# A nanobody against oxaloacetate decarboxylase: the interface, round by round

A lysine set between two methionines is the most distinctive residue on this face of oxaloacetate decarboxylase from Bacillota. The binder facing it was a nanobody of 125 residues. All structures and binding outcomes here came from computation, and none was measured.

Target sequence: MNQYEVEIDGKLYRVTIEEISENERTEPKNNNNNENNAQQQQASPSTEQAQPAPAPSSGSGQNVTAPMPGNIFKVLAQPGQSVKEGETVVVLEAMKMENEIVAPADGTISAVHVKEGQSVEADDVLFEL

Starting nanobody: QVQLVESGGGSVQAGGSLRLSCVASGDIRHINRFGWFRQAPGKEREGVAALGVDDGPPYYADSVKGRFTVSLDNAKNTVYLQMNSLKPEDTALYYCAAWVVTPYSSGSRVLYVYWGQGTQVTVSA

In silico complex, binder last:
């Protein structure tokens, strides 16, 4: 009767925990195996791990985030474009100020996550090097 | 690094007043602007008021114009938000923010924004 929802790796599991008294006299194992904890254990990690296990992080090395809430006024660089440290990539408009968001280092833009006119919150990713 | 500490929040009846303070400490030499933001439950953080450390005019959101006044005491590195004629819709967590602009070695300038922990303002109907 006791059901719990547990989120692991962004996936919800519904776990039903029966009272252990049901298994005490019939447990043949030498160790205290938890045979019912795995009942919704689709053990699917092995079945679905046909995909590449080392998820290649699309690690460009650095995400650049919004320092404050605002609206994207301009986007000045595109994926694949080389930029230098201090080059303006995005202009964030907030409280009637234009805030230039610059590249923190020399590099190549690997992704741009925002469009002109888009609202953002603090810490939203704007682009990646 | 800049540290910001807000104070002055609390509960008040509609029509009342509160004064928020924000004290800046640490490497404050490059702060060029202070601002107040707020976040009501279930809403995005929004800008409320901002003031440059120079003599430029302050900014106010339309929703607070005429009721709120931002001011700065440069000697104490303290920014204030005087909130008058408070309304229940002013209920929010109020954050202090500081704009810091520092040069890169390339001669370009970089913007950082530092945030306080926030102070709660609750306005009862």

Residues are numbered sequentially along each chain, not by an antibody scheme. The target's lysine is Lys96, flanked by Met95 and Met97. In the starting model, the binder's framework residues Phe37, Arg45 and Trp115 gathered around target Met68 and Pro69. CDR2 covered target Met95, and CDR3 reached across to target Glu85, Gly86 and Val102. Each round made replacements in the current lead, which at first was the starting nanobody.

## CDR3 and the contacts around the methionines

Round 1 made S106N+S108T in CDR3, where Ser106 grazed target Glu85 and Ser108 rested on target Gly86. The variant was predicted to be neither a stronger nor a weaker binder than the current lead, which stayed in place. Asn106 formed a hydrogen bond to the Glu85 backbone, and Thr108 kept the Gly86 contact. An exposed hydrogen bond may gain little over the bonds to water that it displaces.

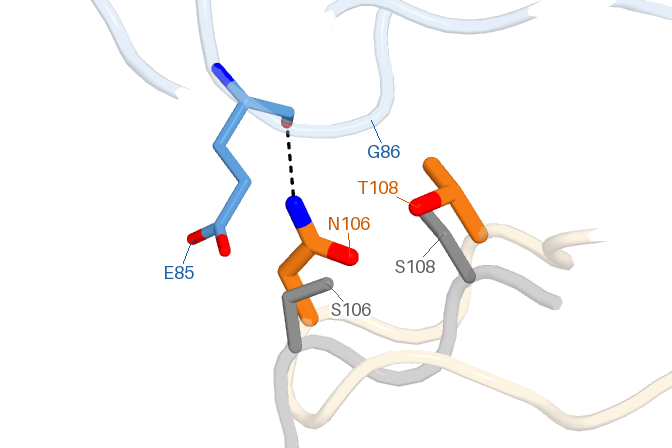
S106N+S108T beside target Glu85 and Gly86, with the old binder laid onto the new pose; old side chains are gray, new ones orange and target residues blue. Each close-up shows one of several predicted models, with close polar atoms joined by dashes; some don't hold up in repeat predictions, and the text doesn't count them.

Round 2 made Y104L+V110Q+V113W, all in CDR3. Tyr104 had lain against target Glu85 and Gly86, Val110 against target Val102, and Val113 against target Pro67 and Met68. With these replacements, predicted binding went down. The variant could not be placed reliably, so its contacts were unknown. Losing the tyrosine ring or forcing tryptophan into a valine's space could each have contributed.

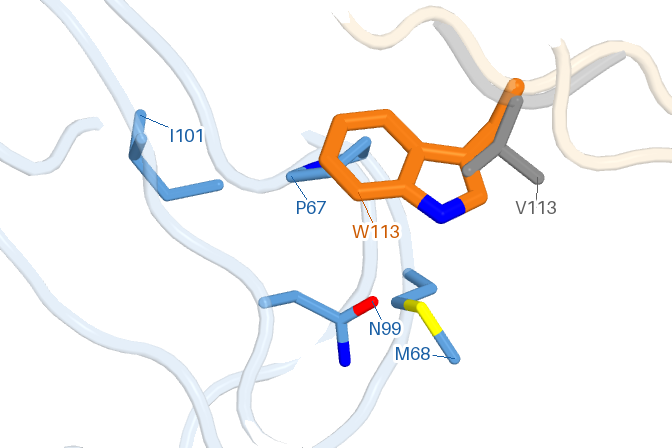
V113W near target Pro67, Met68, Asn99 and Ile101, with the variant laid onto the earlier pose.

Round 3 made R33G+S106K. Arg33 in CDR1 had leaned on target Met97, while Ser106 only brushed target Glu85. The binder bearing this pair was predicted to engage the target less tightly than the current lead. No dependable pose emerged. Glycine would remove the side chain that met Met97, and a lysine near Glu85 did not rescue the combination.

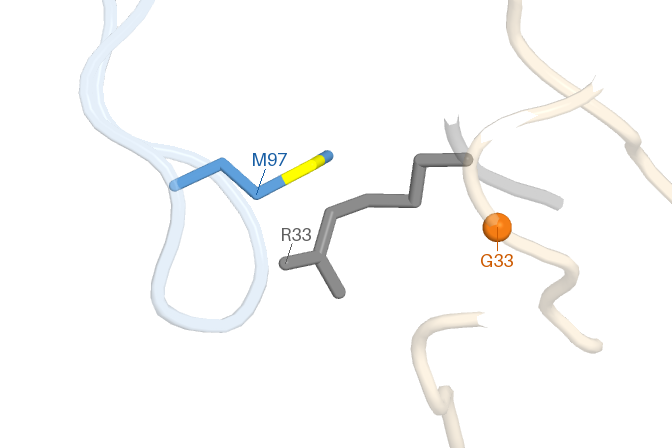
R33G beside target Met97.

Round 4 made Y59S+V113L. Tyr59 in CDR2 had covered target Met95 and Lys96, and Val113 sat on target Pro67 and Met68. The variant was a far weaker binder in the prediction, and its placement was uncertain. Aromatic rings pair well with methionine and with lysine's hydrocarbon stem, a surface serine cannot supply. Leucine may also have crowded position 113.

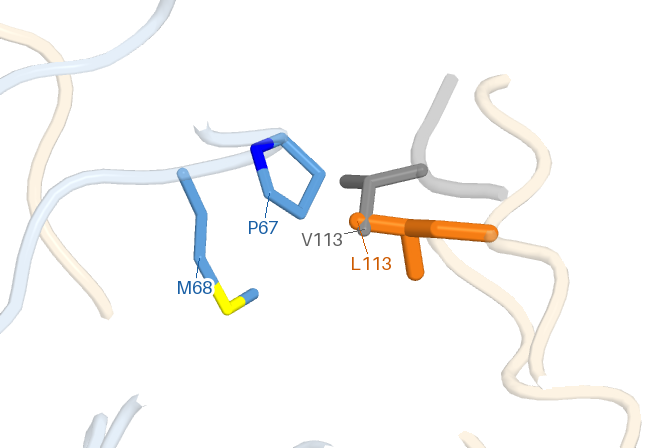
V113L beside target Pro67 and Met68.

## The CDR3 tip and its neighbouring loops

Round 5 made P103Y+V110N in CDR3. Pro103 had no lasting contact with the target, and Val110 touched target Val102. Predicted binding went up, and this variant became the current lead.

Tyr103 lay against target Lys11 and Tyr13, and its backbone hydrogen-bonded to that of target Leu12. Binder His30 and Thr102 also reached Leu12, with His30 touching target Glu7 as well. Asn110 made no lasting contact, and the hydrogen bonds from binder Trp99 and Trp115 were lost. Proline lacks a backbone NH and restricts the chain, so replacing it plausibly let CDR3 pair with the target strand, although the two replacements were not tested apart.

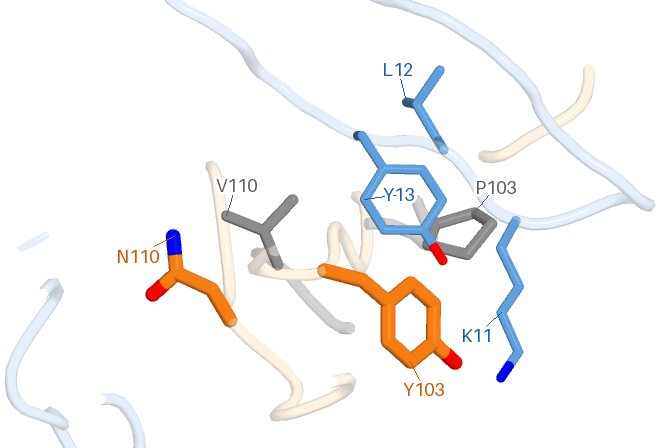
P103Y+V110N with target Lys11, Leu12 and Tyr13, the old binder laid onto the new pose.

Round 6 made Y59I+S108L, replacing the ring over target Met95 and Lys96 and the serine against target Gly86. This binder was expected to engage less tightly than the current lead, and it found no reliable pose. Isoleucine is hydrophobic but has no flat face to lay over Met95, while leucine may have been too bulky beside Gly86.

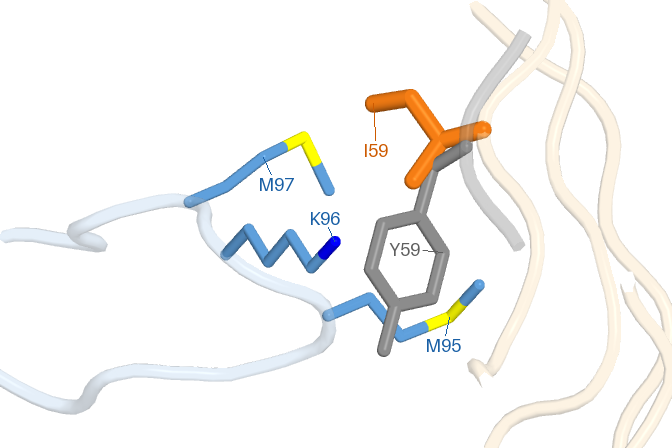
Y59I beside target Met95, Lys96 and Met97.

Round 7 made I28T+V100R+T102I. Ile28 in CDR1 had no lasting target contact; in CDR3, Val100 grazed target Leu12 and Thr102 rested on it. The variant was predicted to be about as strong as the current lead and was not carried forward. Arg100 formed a salt bridge with target Glu5, Ile102 met target Arg14, and Thr28 made no steady contact. Binder Trp115 regained its hydrogen bond to the target Pro67 backbone, but Ser105 lost one to target Glu85. Gains and losses may have cancelled.

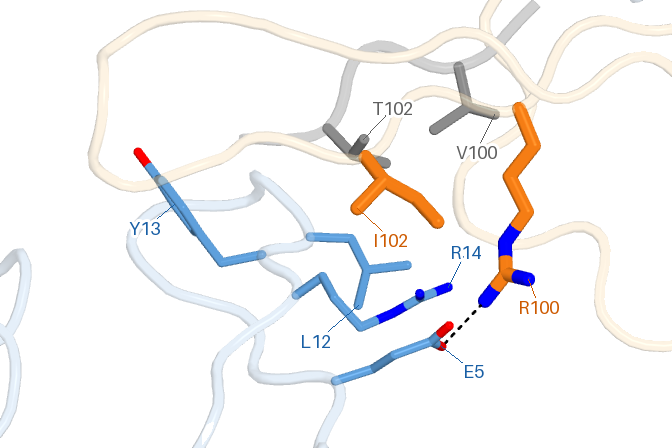
V100R+T102I with target Glu5, Leu12, Tyr13 and Arg14.

Round 8 made R33M+Y59F+Y104W. Arg33 had touched target Met97, Tyr59 target Met95 and Lys96, and Tyr104 target Glu85, Val102 and Pro104. Modelled binding went down, with no trustworthy pose. Both aromatic swaps looked conservative, but one removed a hydroxyl and the other enlarged the ring. Either could have mattered, as could the methionine.

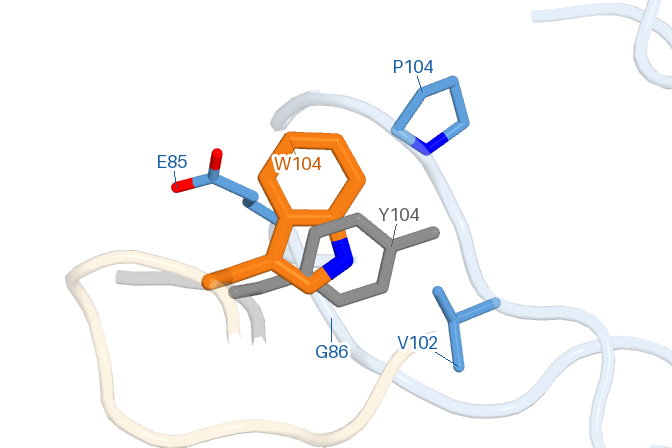
Y104W among target Glu85, Gly86, Val102 and Pro104.

Round 9 made R33I+V100R+T102I, changing the arginine on target Met97 and the valine and threonine by target Leu12. The binder bearing them was predicted to engage more tightly, and it became the current lead.

Ile33 kept the Met97 contact, Arg100 lay against Leu12 without the Glu5 salt bridge, and Ile102 met target Arg14. Binder Tyr104 moved toward target Arg14 and Gly86, Ser106 bonded to the Gly86 backbone, and Ser105 lost its bond to target Glu85. This variant differed from that of round 7 only in having Ile33 and retaining Ile28, which pointed to CDR1. A compact hydrophobic residue may have suited Met97 better than a charged one.

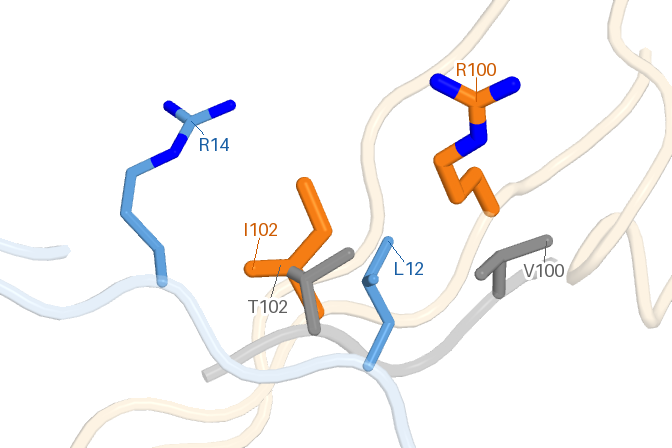
V100R+T102I beside target Leu12 and Arg14.

Round 10 made I33L+Y103I. Ile33 had touched target Met97, while Tyr103 lay on target Lys11 and Tyr13 and paired its backbone with Leu12 and Arg14. The variant was computed to be a far weaker binder and could not be positioned with confidence. Isoleucine can make the same backbone bonds, so the loss of the ring was a plausible cause, though Leu33 may have shared the blame.

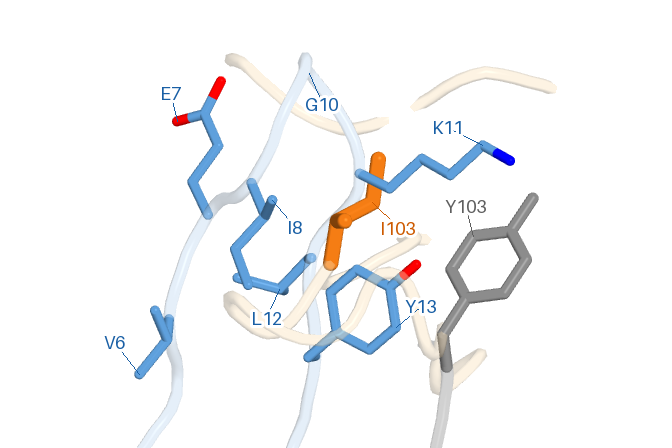
Y103I by the target segment from Val6 to Tyr13, with the variant laid onto the earlier pose.

Round 11 made I102E+Y104F+V113L. Ile102 had rested on target Arg14, Tyr104 on target Arg14, Gly86 and Val102, and Val113 on target Met68. Predicted binding fell sharply, and no reliable pose remained. Glutamate might have paired with Arg14, but it also put a charge near hydrophobic target Leu12. The missing hydroxyl at 104 and the larger residue at 113 were equally possible causes.

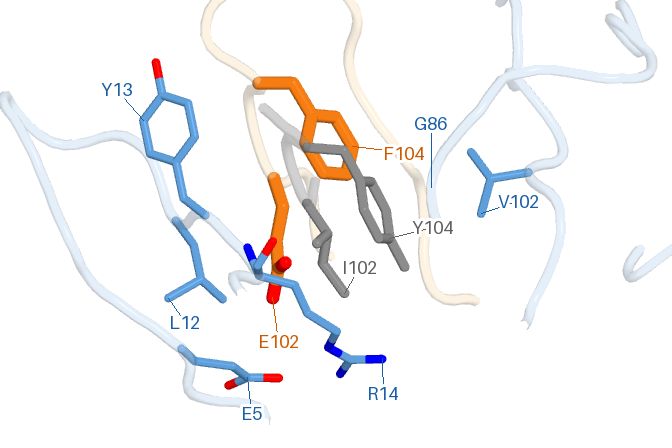
I102E+Y104F near target Leu12, Arg14, Gly86 and Val102, with the variant laid onto the earlier pose.

## CDR1, the base of CDR3 and the Glu85 loop

Round 12 made H30S+V113G. His30 in CDR1 had hydrogen-bonded to target Glu7 and touched Leu12, and Val113 sat on target Met68. This binder was predicted to engage more tightly than the current lead and took its place.

Ser30 only skimmed target Gly10, Lys11 and Leu12, and Gly113 only grazed target Pro67, but the whole pose shifted. Binder Asp62 gained a salt bridge with target Lys96, Trp99 a hydrogen bond to the Pro67 backbone, and Tyr104 a contact with target Glu85. Binder Glu44 moved away from the like charge of target Glu121, and Ile33 left target Met97. The smaller side chains probably let the nanobody settle differently, though neither could be credited alone.

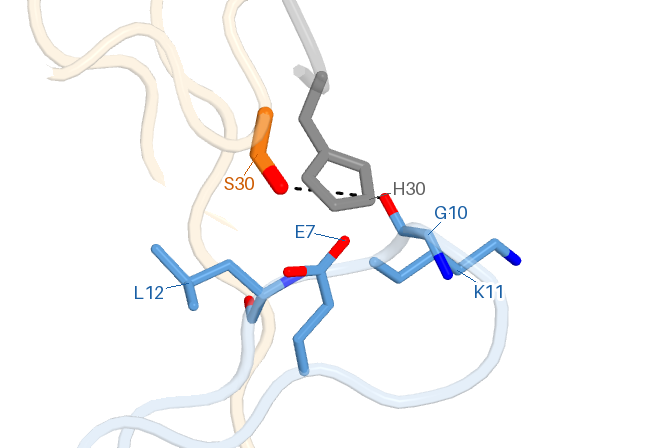
H30S beside target Glu7, Gly10, Lys11 and Leu12.

Round 13 made R29K+S105R. Arg29 in CDR1 had no steady target contact, whereas Ser105 in CDR3 hydrogen-bonded to target Glu85. The variant was the weaker binder in the prediction. Lys29 was likewise unengaged, and Arg105 merely brushed Glu85 without forming a salt bridge. Arginine was probably too long for a partner that serine already reached.

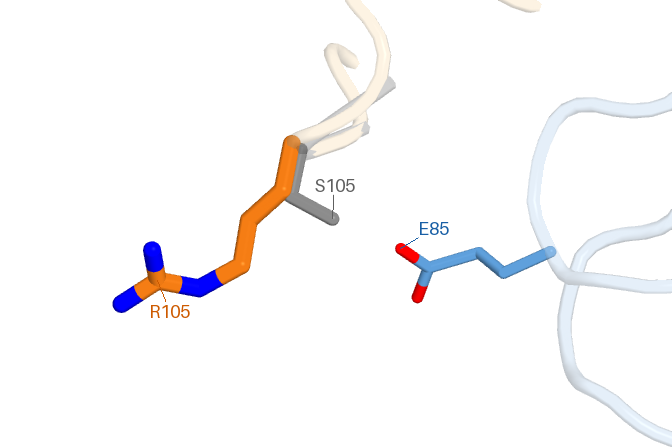
S105R beside target Glu85, with the old binder laid onto the new pose.

Round 14 made R29K+S105Y+G113D, replacing the unengaged arginine, the serine bonded to target Glu85 and the glycine near target Pro67. Modelled binding dropped steeply, leaving no dependable pose. Tyrosine would carry its hydroxyl well beyond serine's position, and aspartate would add bulk and charge beside a nonpolar patch.

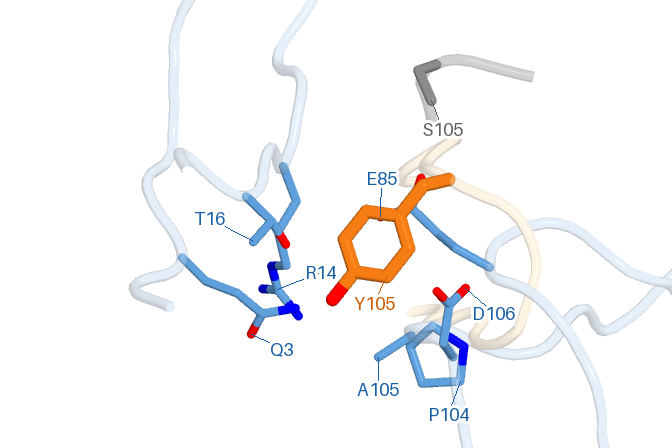
S105Y near target Arg14, Glu85 and Pro104, with the variant laid onto the earlier pose.

## Trp99 and the CDR3 residues beyond it

Round 15 made G52K+W99F. Gly52 in CDR2 had no lasting target contact, while Trp99 lay on target Pro67 and Met68 and hydrogen-bonded to the Pro67 backbone. The binder bearing this pair was expected to engage less tightly than the current lead. Lys52 found no partner, and Phe99 kept only the Met68 contact. Phenylalanine is smaller and lacks the indole NH, which likely explained the loss of Pro67.

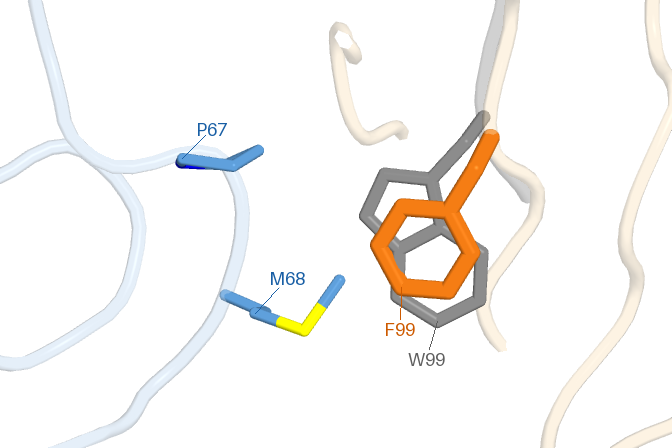
W99F beside target Pro67 and Met68.

Round 16 made W99F+N110G+Y112Q. Trp99 had held target Pro67 and Met68, Asn110 by now touched target Val102 and bonded to its backbone, and Tyr112 grazed target Arg14 and Pro104. The variant was predicted to be a far weaker binder. Phe99 again kept only Met68, Gly110 just brushed target Glu100, and Gln112 made no steady contact. The pose shifted, bringing binder Glu44 back near target Glu121. New contacts from binder Arg45 and Tyr59 apparently could not offset the loss of the Pro67 and Val102 bonds.

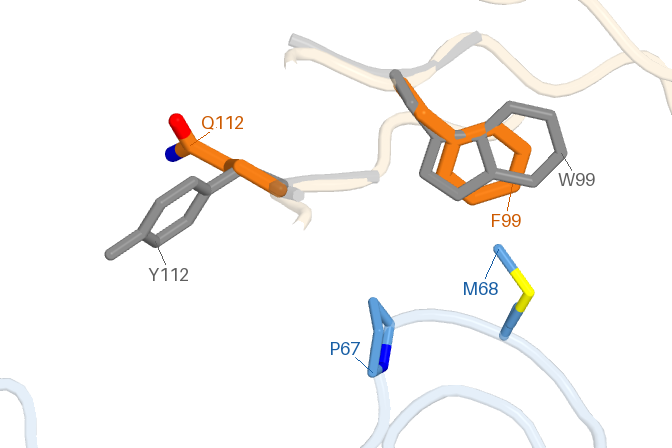
W99F+Y112Q with target Pro67 and Met68, the old binder laid onto the new pose.

Round 17 made W99F+S105R, at the residues hydrogen-bonded to target Pro67 and Glu85. Predicted binding went down by a large margin. Phe99 retained only target Met68, Arg105 had no lasting partner, and in the shifted pose binder Glu44 bonded to target Ser119. The result was worse than in rounds 13 and 15, suggesting that the two losses compounded.

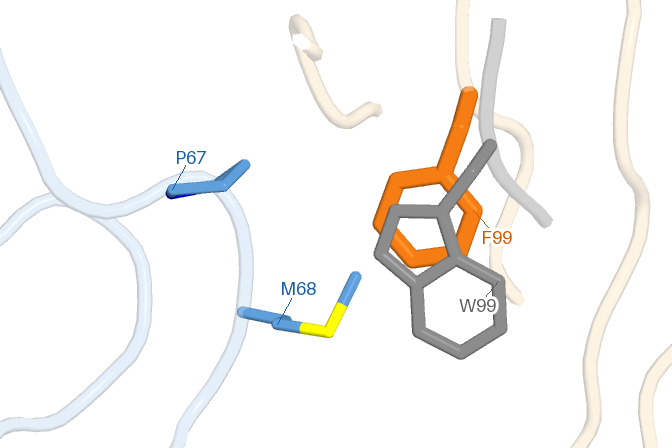
W99F beside target Pro67 and Met68.

Round 18 made S105N+Y112N, replacing the serine bonded to target Glu85 and the tyrosine that skimmed target Arg14 and Pro104. This binder was predicted to engage far less tightly than the current lead and had no reliable placement. Even asparagine may have been too large at 105. Both variants lacking Tyr112 fared very poorly, so its ring may have supported the loop, a role its slight target contacts would not reveal.

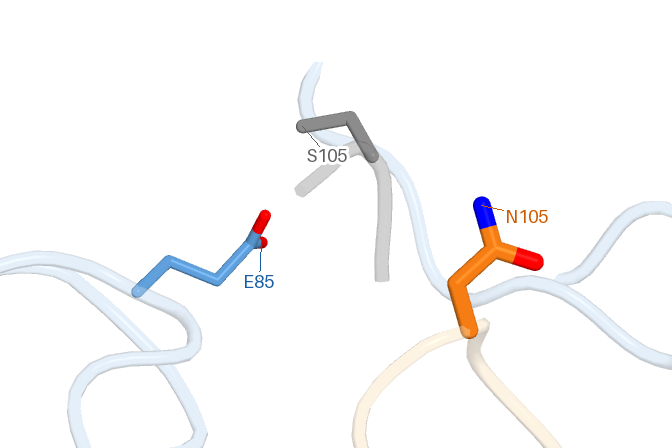
S105N beside target Glu85, with the variant laid onto the earlier pose.

## What the target wants from a binder

The best design was that of round 12, carrying H30S+R33I+V100R+T102I+P103Y+V110N+V113G. It was predicted to bind far better than the starting nanobody, with moderate confidence in the modelled interface.

Final nanobody: QVQLVESGGGSVQAGGSLRLSCVASGDIRSINIFGWFRQAPGKEREGVAALGVDDGPPYYADSVKGRFTVSLDNAKNTVYLQMNSLKPEDTALYYCAAWRVIYYSSGSRNLYGYWGQGTQVTVSA

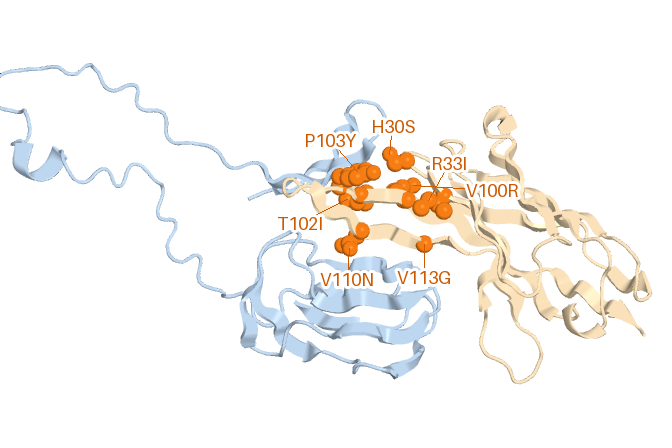
The final complex, with the target pale blue, the binder pale orange and side chains that differ from the start as orange spheres.

The predictions favored an aromatic cover for target Pro67, Met68, Pro69 and Met95, supplied by binder Phe37, Tyr59, Trp99 and Trp115. Tryptophan suited position 99 because it offered both a broad ring and a donor for the Pro67 backbone. At the rim, binder Asp62 and Arg45 met opposite charges in target Lys96 and Glu121.

They also favored a CDR3 that paired its backbone with target Leu12 and Arg14, with tyrosine at 103 over Lys11 and Tyr13 and hydrophobic Ile102 alongside. Binder Tyr104 covered target Glu85, Val102 and Pro104. Short polar residues completed the interface: Ser105 bonded to Glu85, Ser108 to the Gly86 backbone and Asn110 to the Val102 backbone. The best design also had small residues at binder positions 30 and 113 and isoleucine at 33, although that isoleucine no longer touched Met97.

The predictions disfavored variants that replaced binder Tyr59, Trp99, Tyr103, Tyr104 or Tyr112, enlarged Ser105, or put bulk or charge at 113. These replacements always came with others, so the recurring patterns were firmer than any single attribution. Adding a charge near an opposite one was not enough to raise predicted binding, and the models more often favored side chains whose size and shape let the loops settle against the target.